User: The target is a dUTPase from Bacillaceae.

Target sequence: MNIAKMYEAQKALRDRINYQGKDRYEKLVLALMVEIGEASNEWRGFKFWSQDQEPRRKKLLEELVDVLHFMLEVGIESGYRKTDWKMGYVEETITRQFSEMFVLASELIVEFEKERVHIGLVSYFIGLIKMLGFTWGEVEEAYFAKNKVNHERQDGGY

Starting minibinder: GVDPALLRRFRRLKAEVDAWAARPDNDLLGNPEFQELFTAYRRALREVRRQAYGFGAPPTERWVA

Co-folded model of the target and the binder:
Amino acid sequence: MNIAKMYEAQKALRDRINYQGKDRYEKLVLALMVEIGEASNEWRGFKFWSQDQEPRRKKLLEELVDVLHFMLEVGIESGYRKTDWKMGYVEETITRQFSEMFVLASELIVEFEKERVHIGLVSYFIGLIKMLGFTWGEVEEAYFAKNKVNHERQDGGY
Amino acid sequence: GVDPALLRRFRRLKAEVDAWAARPDNDLLGNPEFQELFTAYRRALREVRRQAYGFGAPPTERWVA
Repeated sequence: MNIAKMYEAQKALRDRINYQGKDRYEKLVLALMVEIGEASNEWRGFKFWSQDQEPRRKKLLEELVDVLHFMLEVGIESGYRKTDWKMGYVEETITRQFSEMFVLASELIVEFEKERVHIGLVSYFIGLIKMLGFTWGEVEEAYFAKNKVNHERQDGGY
Repeated sequence: GVDPALLRRFRRLKAEVDAWAARPDNDLLGNPEFQELFTAYRRALREVRRQAYGFGAPPTERWVA
């Protein structure tokens, strides 16, 4: 239900931006990988060399919303629109969860059968949200708030 | 080297996941039959990676609500 609304909101923003380049798909996949990295940086728990390893929860939520944004964008571009985001799949550690999401995102470049990869990304993203101690409600609220800001940027000639 | 029997099982499981993913229906992640298949696929993949590259802990992946 709410996933369907997210796809519709994402599609509306996509149509407003109206990027026509032939490299749209590959740029979206790169953006997805970048945002997974930004989220891991705000989680901070892999930084064994640092004394500052505690997550920055507000910023981490913002980066997780950016991951979701590009997962939806890549899905629209590749024809993956399934809305059954009901269960998460988790690795033994948050480090492995992030690392596997990087692997899955990169497979969107090379795999012919992209639907299996999208299913993996969705299930790992839901799993990641739960591992990090967020509710789907928090992510959903933040997504629509960010989508509203993105529309306002288009209104202002961003 | 990867055990040939493991590699055949991994390839079969991957193809089965692809077949499920190609279905037009909208209820995969909540489906226990798919969840069991996907778990078997992911665990086989990890074991292939472990045998091929020598890294990774034994699989402990699970589904969460």

Expert: All structures and binding outcomes here are predictions from modeled target–binder complexes, not measurements.

User: The first step is R42K. Binder R42, in helix 2, lies against target Y89 and Y124, hydrogen-bonds to Y124 and forms a salt bridge with E100. What does lysine do?

Expert: It ranks about the same, so the starting design remains the reference. K42 keeps the salt bridge and both tyrosine contacts, which suggests that the lost hydrogen bond matters little.

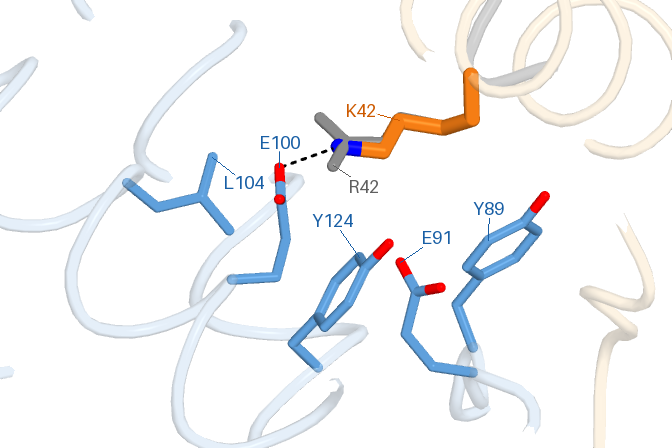
R42K near target Y89, E100 and Y124, with the old side chain gray, the new one orange and target residues blue. These views use one predicted model apiece and draw its polar contacts as dashes; the text follows the consensus of the predictions, so the two can differ.

User: What about N26S, R42H and R49K together? Loop residue N26 touches target K82 and hydrogen-bonds to T83, while R42 and R49 both pair with target E100.

Expert: The calculation disfavors them. H42 still meets target Y89 and Y124, but both salt bridges to E100 disappear, as do the hydrogen bonds from position 26. Any of these losses could contribute.

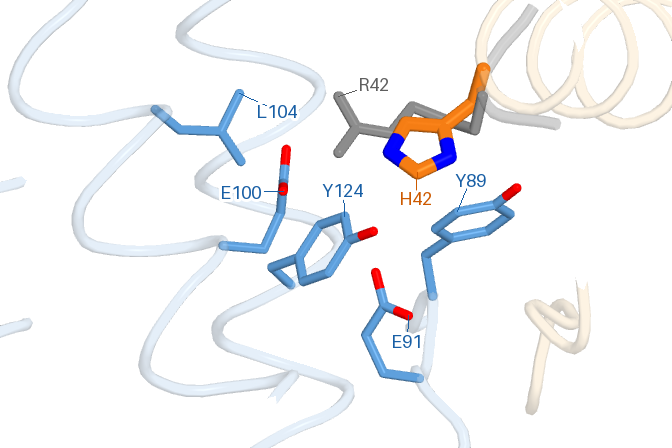
R42H with target Y89, E100 and Y124.

User: And F38Q, T60N and E61A? F38 in helix 2 rests on target Y89, T60 grazes E92, and E61 in the binder's strand touches Y89 and E91.

Expert: This ranks far worse, and the binder cannot be placed reliably. Losing the aromatic contact at 38 is one possible cause.

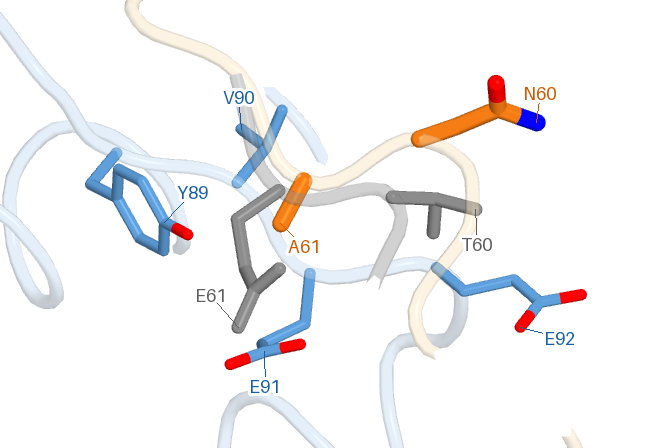
E61A and T60N beside target Y89, V90, E91 and E92.

User: How does L28F fare? This loop leucine touches target I119, and its backbone hydrogen-bonds to D84.

Expert: It is predicted to impair binding. F28 keeps both contacts and adds target K82, but binder L29 loses touch with S123. The larger ring may shift the loop.

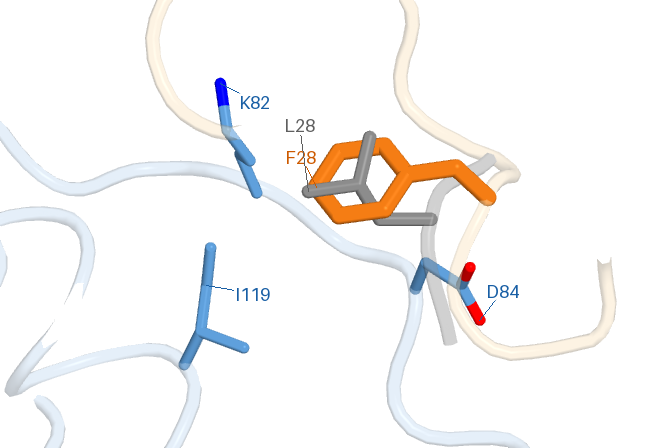
L28F among target K82, D84 and I119.

User: Take D18A, A22D and L29F. In helix 1, D18 touches target E113 and forms a salt bridge with R116, while A22 skims E115. L29 meets target D84 and S123.

Expert: The trio ranks worse. F29 gains target W85, I119 and V122, but A18 loses R116, and D22 puts an acid near E115. Those polar changes may outweigh the extra packing, or the ring may fit poorly.

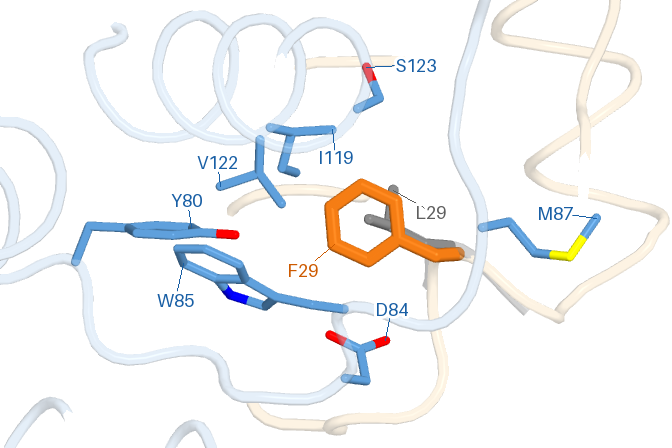
L29F with target D84, W85, I119, V122 and S123.

User: What happens with F38N, G56A and E61F? F38 and E61 both contact target Y89, E61 also meets E91, and G56 lies at the fringe of R96.

Expert: They are strongly disfavored, with no dependable binding position. F38 has again become polar, though the other mutations could also be responsible.

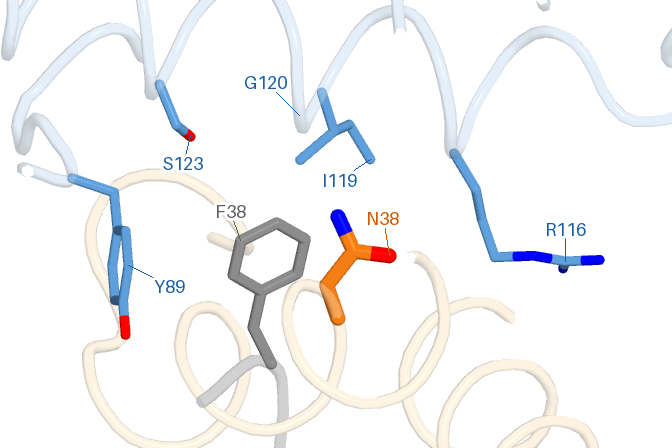
F38N near target Y89, R116, I119, G120 and S123.

User: Now F34A alone, in helix 2, where the ring rests against target I119?

Expert: It ranks worse, and the modeled complex is too uncertain to give contacts. Alanine probably leaves a gap beside I119 or weakens the binder's own packing.

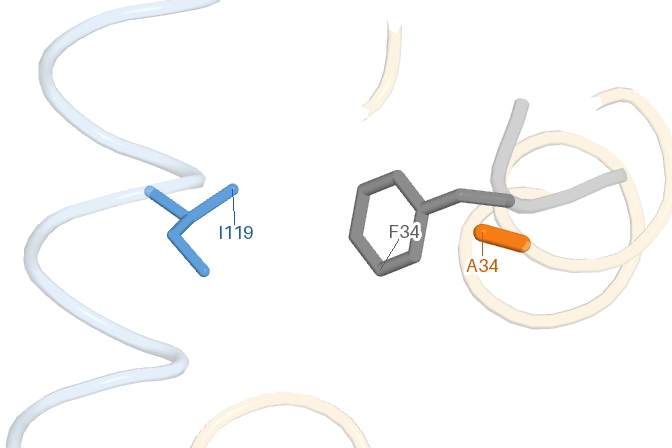
F34A beside target I119.

User: Consider N26R, F38K and R46N. N26 hydrogen-bonds to target T83 and F38 touches Y89. R46 forms salt bridges with target E91 and E92, near R96.

Expert: Predicted binding is greatly impaired, and no trustworthy pose emerges. Every polar replacement of F38 so far shares this result, which suggests that its ring matters, although none tests it alone.

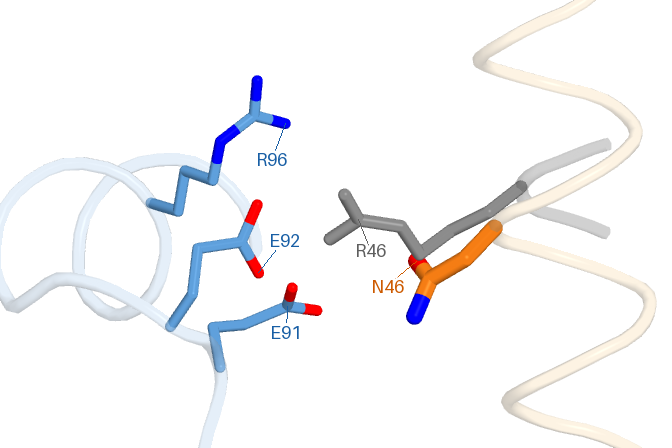
R46N, overlaid on the reference pose, near target E91, E92 and R96.

User: What of D18S? The aspartate pairs with target R116 and also touches E113.

Expert: The calculation favors it, and it becomes the reference. S18 hydrogen-bonds to both E113 and R116. A neutral hydroxyl probably suits this spot because it can engage both charges without repelling the glutamate.

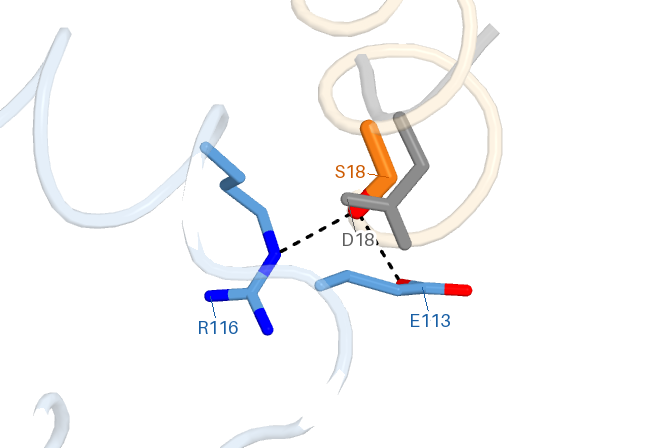
D18S with target E113 and R116.

User: On that reference, how do K14R, T60K and E61A do? K14 in helix 1 pairs with target E111 and lies against R116. T60 touches target E92, and E61 meets Y89 and E91.

Expert: They rank better and are carried forward. R14 stays against R116 but loses the salt bridge, K60 only brushes E92, and A61 keeps both contacts. Removing an acid beside target E91 may help, though the effects are not separated. E61A also appears in the third step, so it is unlikely to explain that result alone.

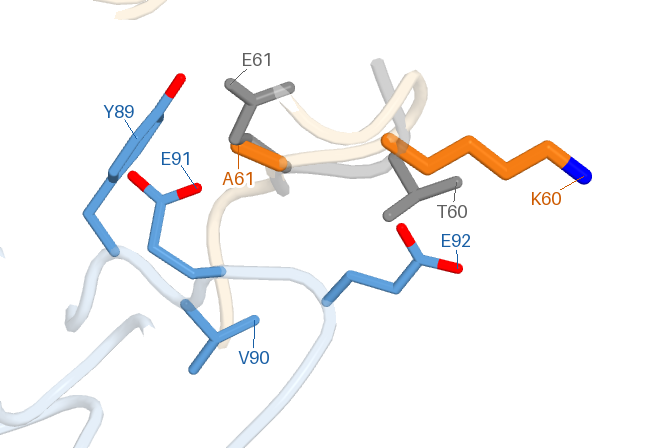
E61A and T60K beside target Y89, V90, E91 and E92.

User: Then N26D, R42M and P59H? N26 hydrogen-bonds to target T83 and D84. R42 contacts target Y89, E100 and Y124, and loop residue P59 is just within reach of E92.

Expert: This set is predicted to improve binding and becomes the reference. M42 lies against all three of arginine's partners without the salt bridge, H59 hydrogen-bonds to target Y89, and K60 gains a backbone hydrogen bond with E92. D26 makes little contact in this model. Position 42 apparently needs no charge, perhaps because a long, flexible chain is enough to cover the tyrosines, but no single mutation can take the credit.

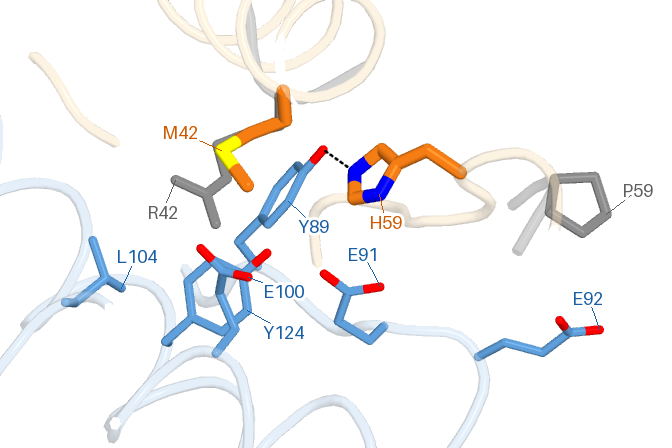
R42M and P59H with target Y89, E91, E92, E100 and Y124.

User: What does W63Y do? This strand tryptophan covers target M87, G88, Y89 and S123.

Expert: It is disfavored. Y63 keeps those contacts and adds a hydrogen bond to S123, but binder K60 trades its backbone bond with target E92 for a salt bridge. The smaller ring may fill the site less well.

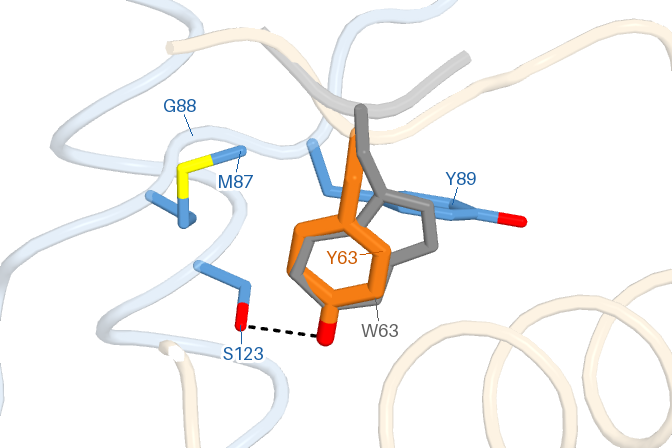
W63Y against target M87, G88, Y89 and S123.

User: And Q35Y, R62G and A65E? Q35 grazes target M87. R62 touches target V90 and pairs with its backbone, while A65 touches M87 and hydrogen-bonds to K130.

Expert: The result ranks far worse. Y35 contacts M87 and the backbone bonds at 62 and 65 survive, but the packing at both is lost, and binder F38 leaves target Y89 and Y124. Glycine may loosen the strand, though it is not tested alone.

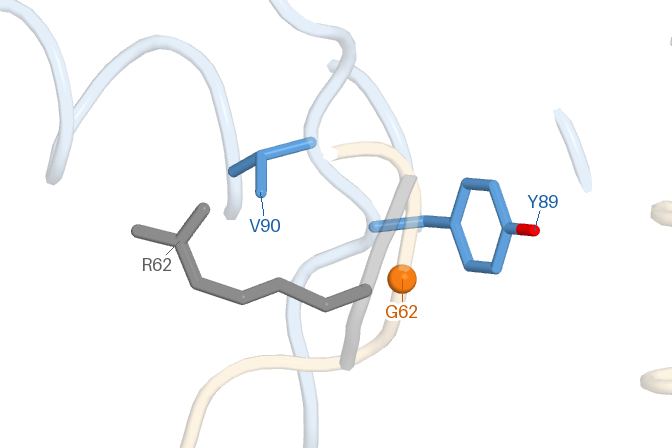
R62G beside target Y89 and V90.

User: How about L45R in helix 2? The leucine hardly reaches target E100.

Expert: Predicted binding improves, and the reference now includes it. R45 forms salt bridges with target E100 and E107. Its length and positive charge likely let it use an acidic patch that leucine cannot.

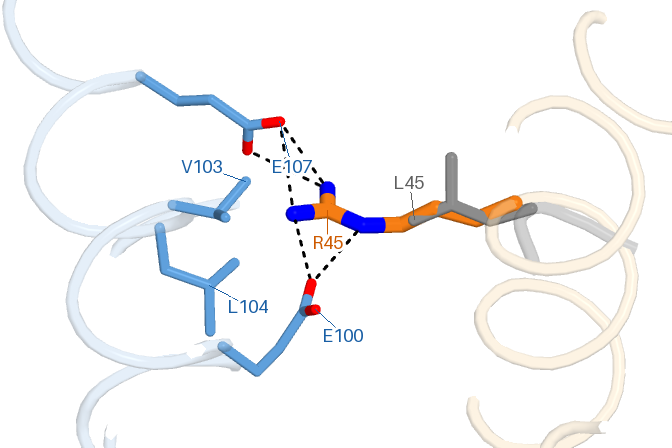
L45R with target E100, V103, L104 and E107.

User: What about W63I, replacing the ring that spans target M87, G88, Y89 and S123?

Expert: It ranks worse. I63 retains only Y89. Together with the tyrosine result, this suggests that the site prefers tryptophan's broad surface.

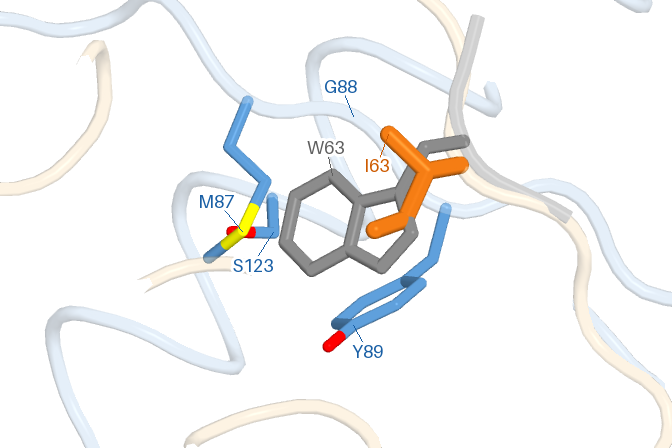
W63I near target M87, G88, Y89 and S123.

User: Take S18D, A21D and R46H. S18 hydrogen-bonds to target E113 and R116, A21 touches E115 and I119, and R46 now pairs with E91 and E100.

Expert: The calculation disfavors this combination. D18 regains its salt bridge with R116 but loses E113, D21 sits against the like-charged E115, and H46 has a hydrogen bond to E100 in place of the salt bridges. Charge mismatch is plausible, especially as serine already outranks aspartate at 18.

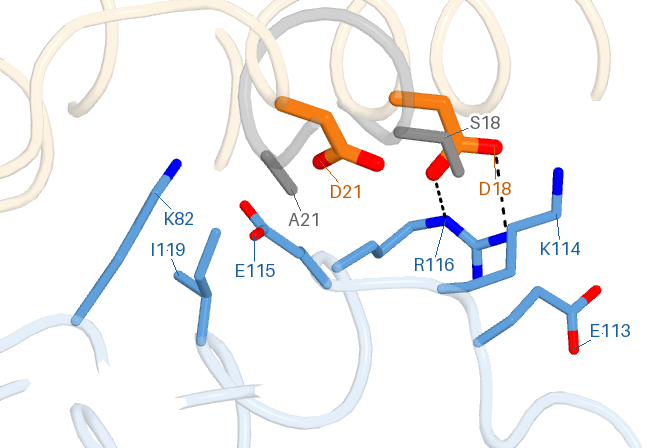
A21D and S18D near target K82, E113, E115, R116 and I119.

User: And S18V, A21E and D26N? S18 engages target E113 and R116, and A21 touches E115 and I119. In the current reference model, D26 touches target K82 and hydrogen-bonds to T83 and D84.

Expert: These are predicted to impair binding sharply. V18 loses serine's hydrogen bonds, and N26 bonds only to K82. E21 gains a hydrogen bond to the backbone of R116 but brings its charge close to E115. Lost bonds and repulsion probably add up.

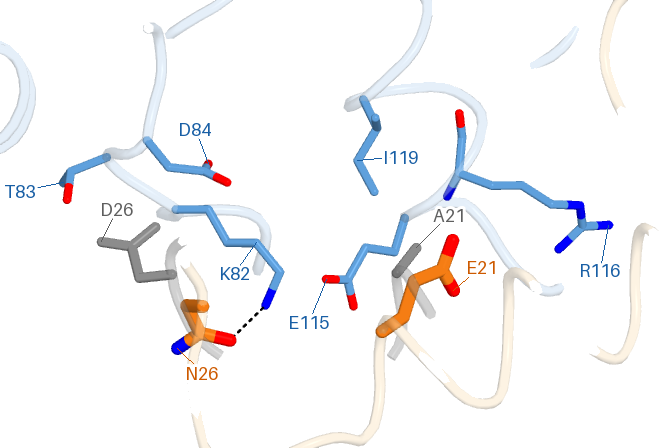
A21E and D26N near target K82, T83, D84, E115, R116 and I119.

User: What does K60E do? The lysine touches target E92, and their backbones hydrogen-bond.

Expert: The ranking is essentially unchanged, so K60 stays. E60 makes the same contacts despite the reversed charge, suggesting that this position contributes mainly through its backbone.

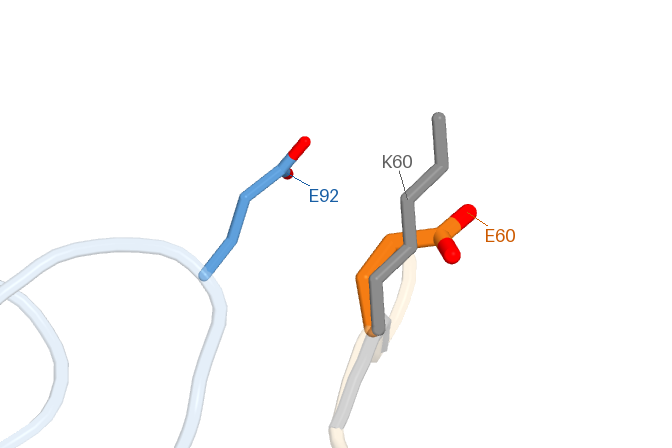
K60E beside target E92.

User: And A21S, where alanine rests against target E115 and I119?

Expert: The calculation has no clear preference, and A21 stays. S21 keeps E115 and loses I119, so a small, neutral side chain seems sufficient.

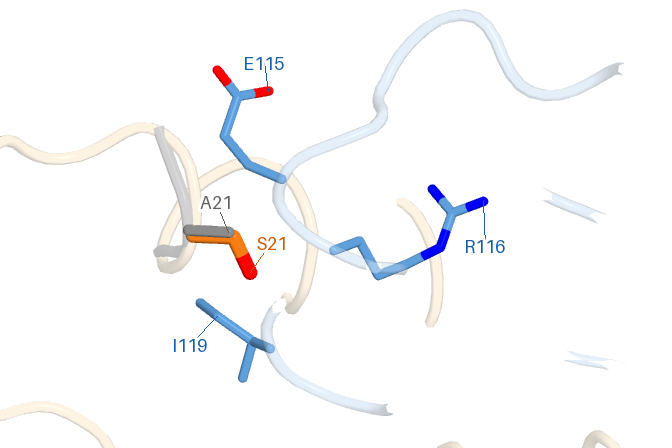
A21S near target E115, R116 and I119.

User: Which design ranks best overall?

Expert: The one carrying K14R, D18S, N26D, R42M, L45R, P59H, T60K and E61A. It ranks far better than the start, and its interface is predicted with confidence.

Final sequence: GVDPALLRRFRRLRAEVSAWAARPDDDLLGNPEFQELFTAYMRARREVRRQAYGFGAPHKARWVA

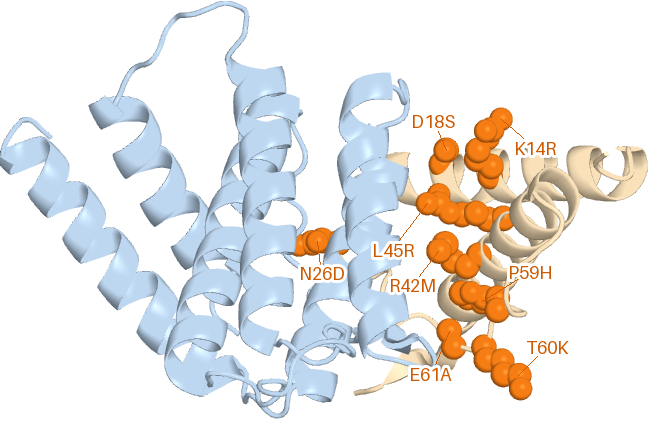
The final complex, with the target pale blue, the binder pale orange and side chains that differ from the start as orange spheres.

User: What does this target want from a binder?

Expert: The predictions favor a hydrophobic center, with binder F34 against target I119, F38 and M42 against Y89, and W63 across M87, G88, Y89 and S123. Single mutations support keeping F34 and W63, while the evidence for F38 and M42 comes from combinations. Backbone hydrogen bonds hold the edges: binder residues 60, 62 and 64 pair with target E92, V90 and G88, and the loop from 23 to 29 follows target K82 to D84.

Around that center, the calculation favors arginine at 45, facing target E100 and E107, with R46 and R49 also pairing with E100. It prefers serine to aspartate at 18, by target E113 and R116, and accepts a small, neutral residue at 21 and either charge at 60.

The predictions argue against shrinking F34 or W63 and against enlarging L28 to phenylalanine. With less certainty, they also disfavor polar residues at 38, glycine at 62 and acids facing target E115.